# Nanobody recognition of a group II intron maturase-specific domain

The target was a bacterial group II intron maturase-specific domain-containing protein, possibly a single domain of it.

Target sequence: MGFETYWMEDSRGAVKVKQRTSRKKLQGACRRIKEWIKENRHLKGRTFINALNRKLRGHYNYYNIPGNLESIWRFYFWALECAFKWLNRRGGKRKSFTWKAFNKDIERLGIAKPKMQIVNRQHRVFS

Starting nanobody, numbered sequentially along the chain: QVQLQESGGGLVQAGGSLRLSCATSTHDVSDYYFAWFRQAPGKEREFVAVLDWSSGDTDYANSVKNRFTISRDNAKNTVYLQMNSLKPEDTAVYYCAASLFSVNLRSRYGYNNWGQGTQVTVSS

All structures and changes in binding described here were computed, not measured.

## Round 1: Y109W

In the binder's CDR3 loop, Tyr109 rested against the target's Leu69, Glu70 and Trp73. Its replacement with tryptophan was strongly disfavored by the calculation, and the starting design remained the baseline. No reliable pose emerged, so contacts could not explain the result.

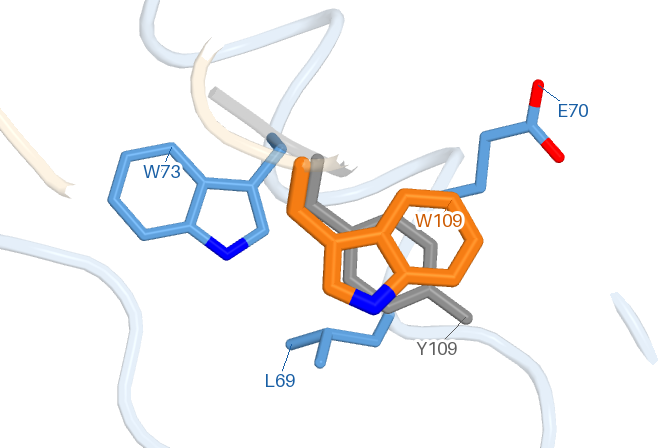
Y109W beside target Leu69, Glu70 and Trp73, with the old side chain gray, the new one orange and target residues blue. Here and below, any dashes link polar atoms that lie close in one sampled model; the text follows the consensus of the predictions, so the two can differ.

## Round 2: L100R, V103I and N104E

Three CDR3 residues changed together. Leu100 had touched target Trp99 and made a backbone hydrogen bond to Asn103, Val103 had met target Trp73, Tyr76 and Lys113, and Asn104 had leaned on Trp73.

The combination gave a predicted gain and became the baseline. Arg100 and Glu104 kept their predecessors' contacts, while Ile103 also reached target Phe77. Fuller hydrophobic packing may have helped, but no single replacement could be credited.

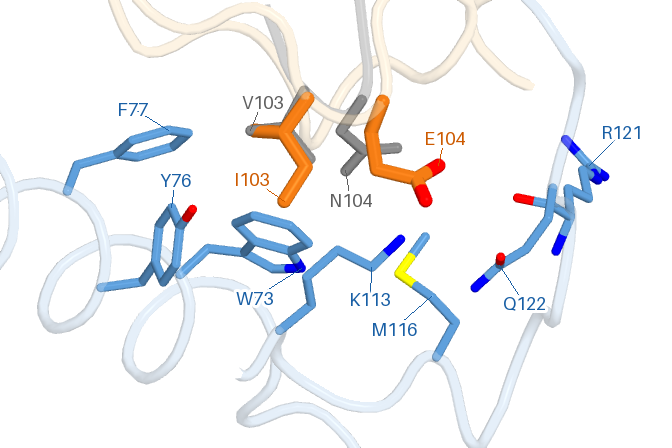
V103I and N104E near target Trp73, Tyr76, Phe77 and Lys113.

## Round 3: Y109W

Tryptophan was tried again at binder position 109, where tyrosine now touched target Leu69, Trp73 and Met116. This time the calculation favored it, and it was carried forward.

Trp109 lay against target Leu69, Glu70 and Trp73. Its broader ring plausibly covered this helical surface better, though only once the loop had changed: the same replacement had opposite predicted effects in two backgrounds.

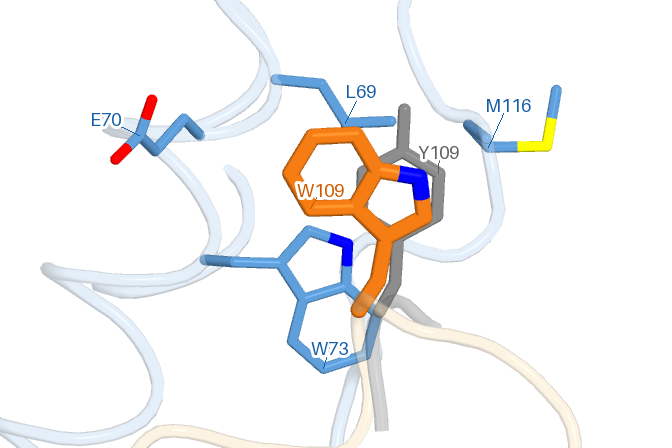
Y109W with target Leu69, Glu70, Trp73 and Met116.

## Round 4: R100M, W109A and G110V

Binder Arg100 had engaged target Trp99 and Asn103, Trp109 had covered Leu69, Glu70 and Trp73, and Gly110 had grazed Phe77. Replacing all three brought a large predicted loss, and the baseline stood.

The binder shifted. Met100 retained both partners and Val110 met target Phe77, but Ala109 made only a backbone hydrogen bond to Arg74. Removing the large ring was a likely cost, although this round did not isolate it.

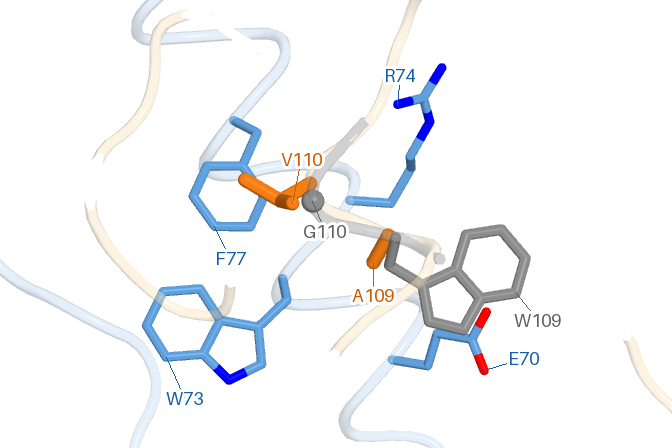
W109A and G110V near target Glu70, Trp73, Arg74 and Phe77, with the old binder superposed on the new pose.

## Round 5: D52E

Asp52, in CDR2, formed a salt bridge with target Lys100. Lengthening it to glutamate left predicted binding essentially unchanged, and aspartate stayed.

Glu52 hardly reached the lysine, while binder Glu104 gained a salt bridge to target Lys113. One ion pair may have offset the other, or the first may have contributed little.

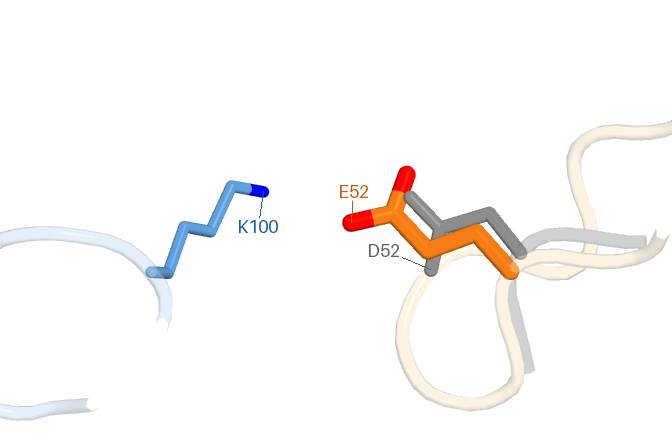
D52E beside target Lys100.

## Round 6: F101I

Phe101, in CDR3, sat against target Phe77, Leu80, Glu81 and Trp99. Isoleucine in its place was favored by the calculation and joined the baseline.

Ile101 touched only Phe77 and Leu80, but its neighbors rearranged. Binder Arg100 formed a salt bridge with target Glu81, and Ser102 a hydrogen bond with Glu107. Binder Ile103 left Trp73 and Tyr76 and gained Ile106, while Glu104 also left Trp73. A smaller hydrophobic side chain apparently let the whole loop settle better.

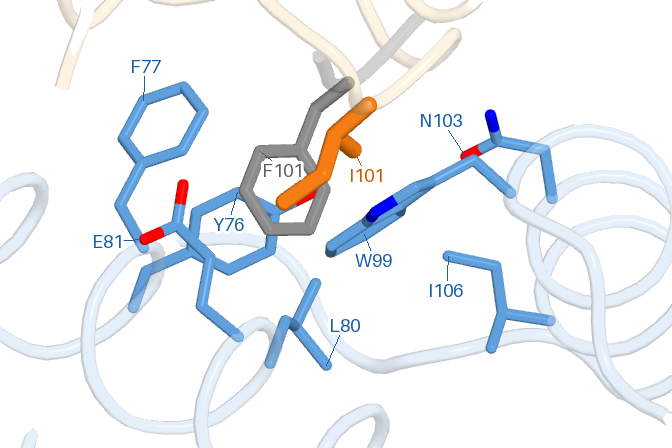
F101I among target Phe77, Leu80, Glu81 and Trp99.

## Round 7: N112F

At the end of CDR3, Asn112 touched target Phe77 and hydrogen-bonded to Glu81. Phenylalanine produced a large predicted loss and was not kept.

Phe112 packed against target Arg74 and Phe77 but could not bond to Glu81, and binder Ser102 lost its bond to Glu107. The new nonpolar contact seemed a poor exchange for these polar ones.

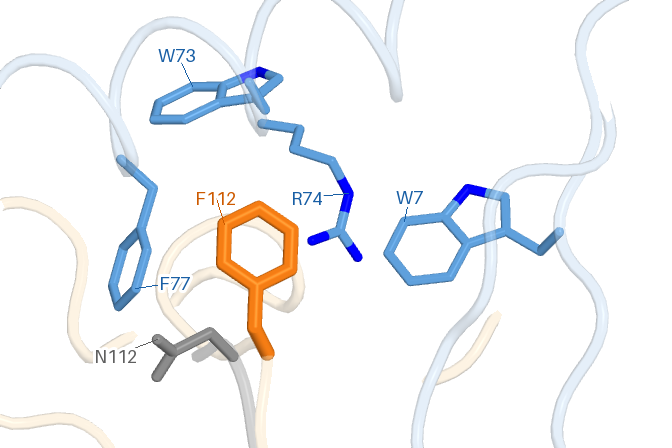
N112F near target Arg74 and Phe77, with the old binder superposed on the new pose.

## Round 8: I101N

Binder Ile101, lodged against target Phe77 and Leu80, became asparagine, which is similar in size but polar. The calculation strongly disfavored the change, so isoleucine remained.

Asn101 kept both contacts and added hydrogen bonds to target Tyr76 and Asn103. However, binder Ser102 lost its bonds to Asn103 and Glu107, and Ile103 left Ile106. Burying an amide among hydrophobic residues probably cost more than its new bonds repaid.

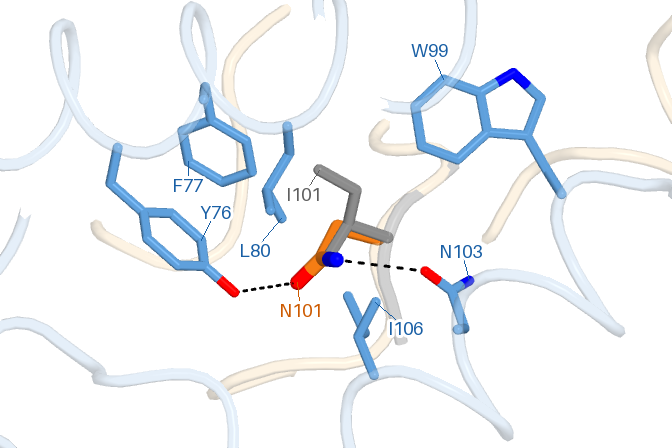
I101N among target Tyr76, Phe77, Leu80 and Asn103.

## Round 9: D31N, R100Y and S107D

Asp31, in CDR1, rested on target Trp99. In CDR3, Arg100 engaged target Glu81, Trp99 and Asn103, whereas Ser107 had no persistent partner. Together the replacements caused a large predicted loss, leaving the baseline in place.

The variant had no trustworthy pose. Tyrosine could not have preserved the salt bridge to target Glu81, but the other replacements may also have mattered.

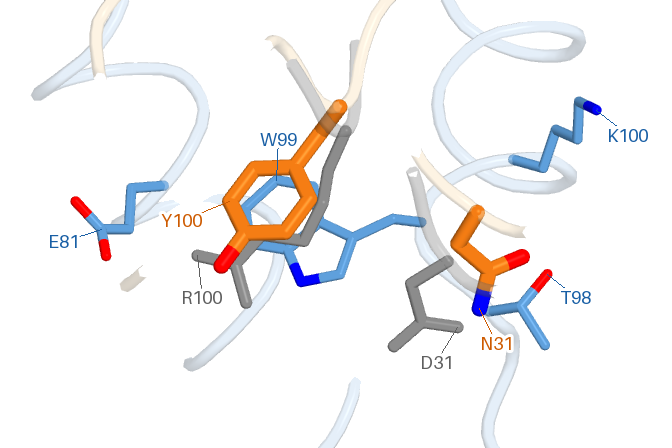
R100Y and D31N near target Glu81, Trp99 and Lys100.

## Round 10: Y33F

Tyr33, in CDR1, hydrogen-bonded to target Lys100. Removing its hydroxyl made little difference to the calculation, and tyrosine was retained. Phe33 lost the bond and only brushed target Asn103, suggesting that this hydrogen bond was dispensable.

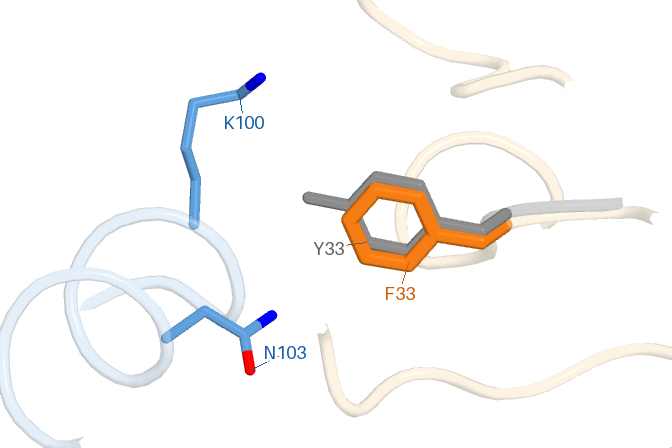
Y33F beside target Lys100 and Asn103.

## Round 11: R100D

This replacement reversed the charge of binder Arg100, which paired with target Glu81 and also contacted Trp99 and Asn103. A large predicted loss followed, and arginine stayed.

The binder adopted a different pose, with Asp100 forming salt bridges to target Arg31 and Lys34. Repulsion from Glu81 probably made the original site less hospitable, so the new ion pairs more likely signaled displacement than a better fit.

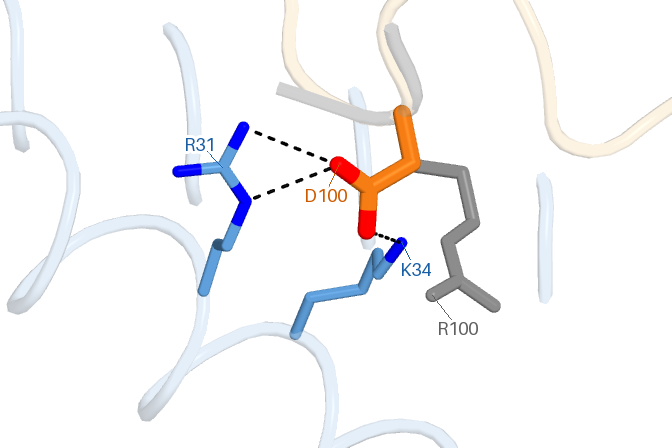
R100D with target Arg31 and Lys34, with the old binder superposed on the new pose.

## Round 12: S54W, I103Y and W109I

Ser54, in CDR2, skimmed target Lys100. Binder Ile103 nestled among target Ile106, Glu107, Ile111 and Lys113, and Trp109 covered Leu69, Glu70, Trp73 and Met116. The set was strongly disfavored by the calculation and was discarded.

In a shifted pose, Trp54 met Lys100, Tyr103 traded the two target isoleucines for Trp73 and Tyr76, and Ile109 missed Met116. Binder Ile101 also lost Leu80. The altered CDR3 shapes may have unseated the loop, though their effects could not be separated.

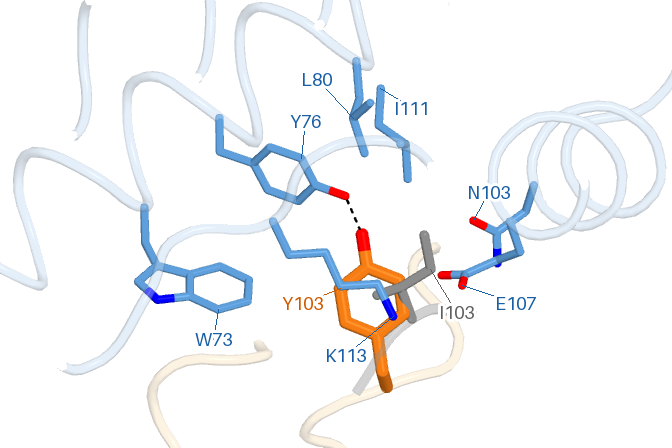
I103Y near target Trp73, Tyr76, Glu107, Ile111 and Lys113.

## Round 13: E104F

Binder Glu104 lay against target Lys113 and formed a salt bridge with it. Phenylalanine gave a predicted loss and was not adopted.

Phe104 reached target Trp73, Lys113, Met116 and Gln122, but the ion pair vanished, as did the contacts of binder Ser102 with Glu107 and Ile103 with Ile106. Broader packing apparently did not compensate.

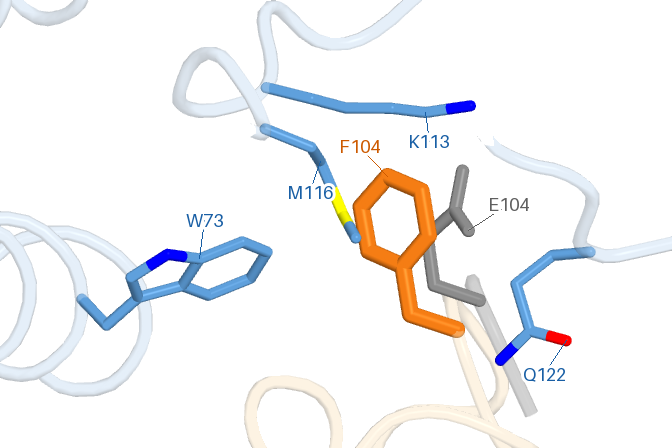
E104F with target Trp73, Lys113, Met116 and Gln122.

## Round 14: R100D, I101F and I103F

These replacements altered the center of CDR3, where Arg100 paired with target Glu81, Ile101 met Phe77 and Leu80, and Ile103 occupied the patch around Ile106 and Ile111. The predicted loss was large, and the baseline held.

No dependable pose was found. Aspartate at 100 and phenylalanine at 101 had each fared worse than the baseline residue already, so little could be concluded about Phe103.

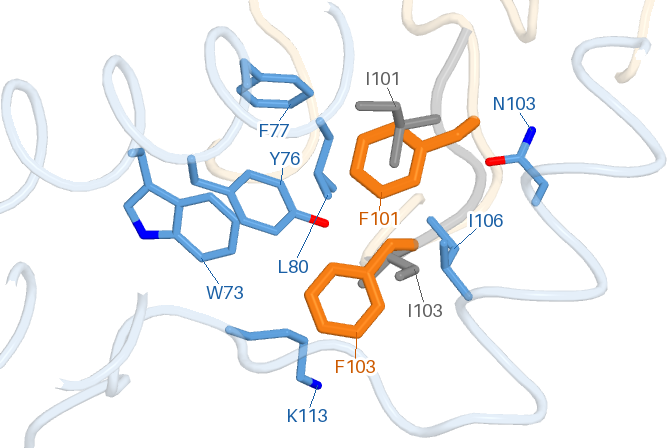
I101F and I103F near target Tyr76, Phe77, Leu80 and Ile106, with the variant superposed on the baseline's pose.

## Round 15: Y33R, S102A and E104Q

Binder Tyr33 bonded to target Lys100, Ser102 to Asn103 and Glu107, and Glu104 to Lys113. The calculation disfavored the three replacements together, and none was kept.

Arg33 scarcely touched target Asn103, Ala102 held Asn103 but lost Glu107, and Gln104 rested on Trp73 without a salt bridge. Binder Asp52 also parted from Lys100. The loss of several polar links was a plausible collective cause.

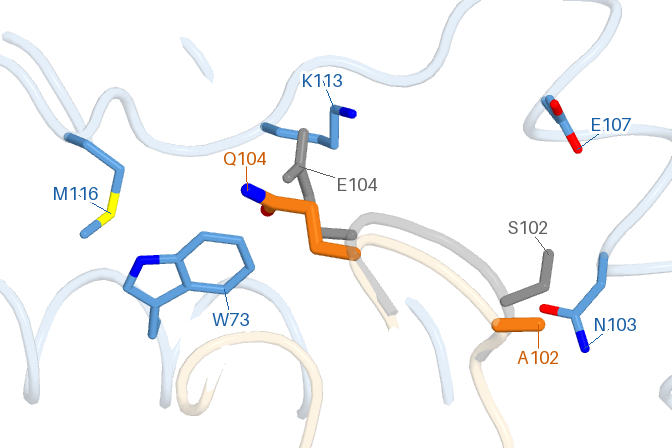
E104Q and S102A near target Trp73, Asn103, Glu107 and Lys113.

## Round 16: Y111F

Tyr111, in CDR3, made only glancing contact with target Phe77. Phenylalanine was about neutral in the calculation, and the baseline was unchanged. The new ring was equally peripheral, suggesting that the hydroxyl did little at the interface.

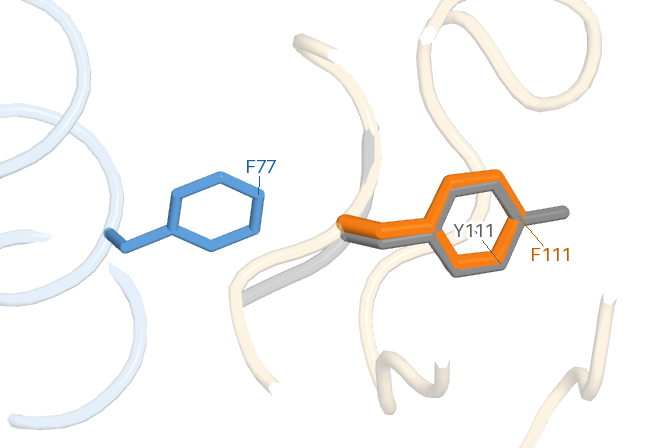
Y111F beside target Phe77.

## What the predictions favored

The best design came from round 6 and carried L100R, F101I, V103I, N104E and Y109W. Its modelled interface was confident, and its predicted binding was far better than that of the start.

Final sequence: QVQLQESGGGLVQAGGSLRLSCATSTHDVSDYYFAWFRQAPGKEREFVAVLDWSSGDTDYANSVKNRFTISRDNAKNTVYLQMNSLKPEDTAVYYCAASRISIELRSRWGYNNWGQGTQVTVSS

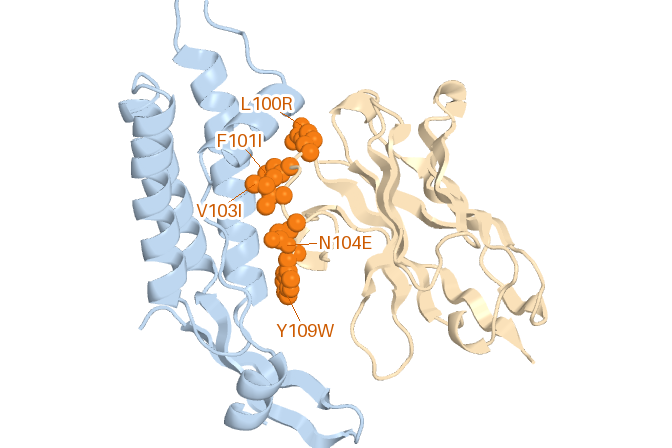
The final complex, with the target pale blue, the binder pale orange and side chains that differ from the start as orange spheres.

CDR3 carried most of the interface. The predictions favored a compact hydrophobic residue at binder position 101, against target Phe77 and Leu80. They also favored tryptophan at 109, over target Leu69, Glu70, Trp73 and Met116, but only with the remodeled loop. Isoleucine at 103 fitted beside target Ile106 and Ile111, though it was never tested alone.

Around this core, the favored design offered complementary polar groups: binder Arg100 to target Glu81, Ser102 to Asn103 and Glu107, Glu104 to Lys113, and Asn112 to Glu81. Binder positions 33, 52 and 111 tolerated conservative replacements without benefit.

The predictions argued against negative charge at binder position 100, a polar amide or a return to phenylalanine at 101, and phenylalanine in place of the polar residues at 104 and 112. Extra contacts at one position were best avoided when they cost the neighboring residues their fit.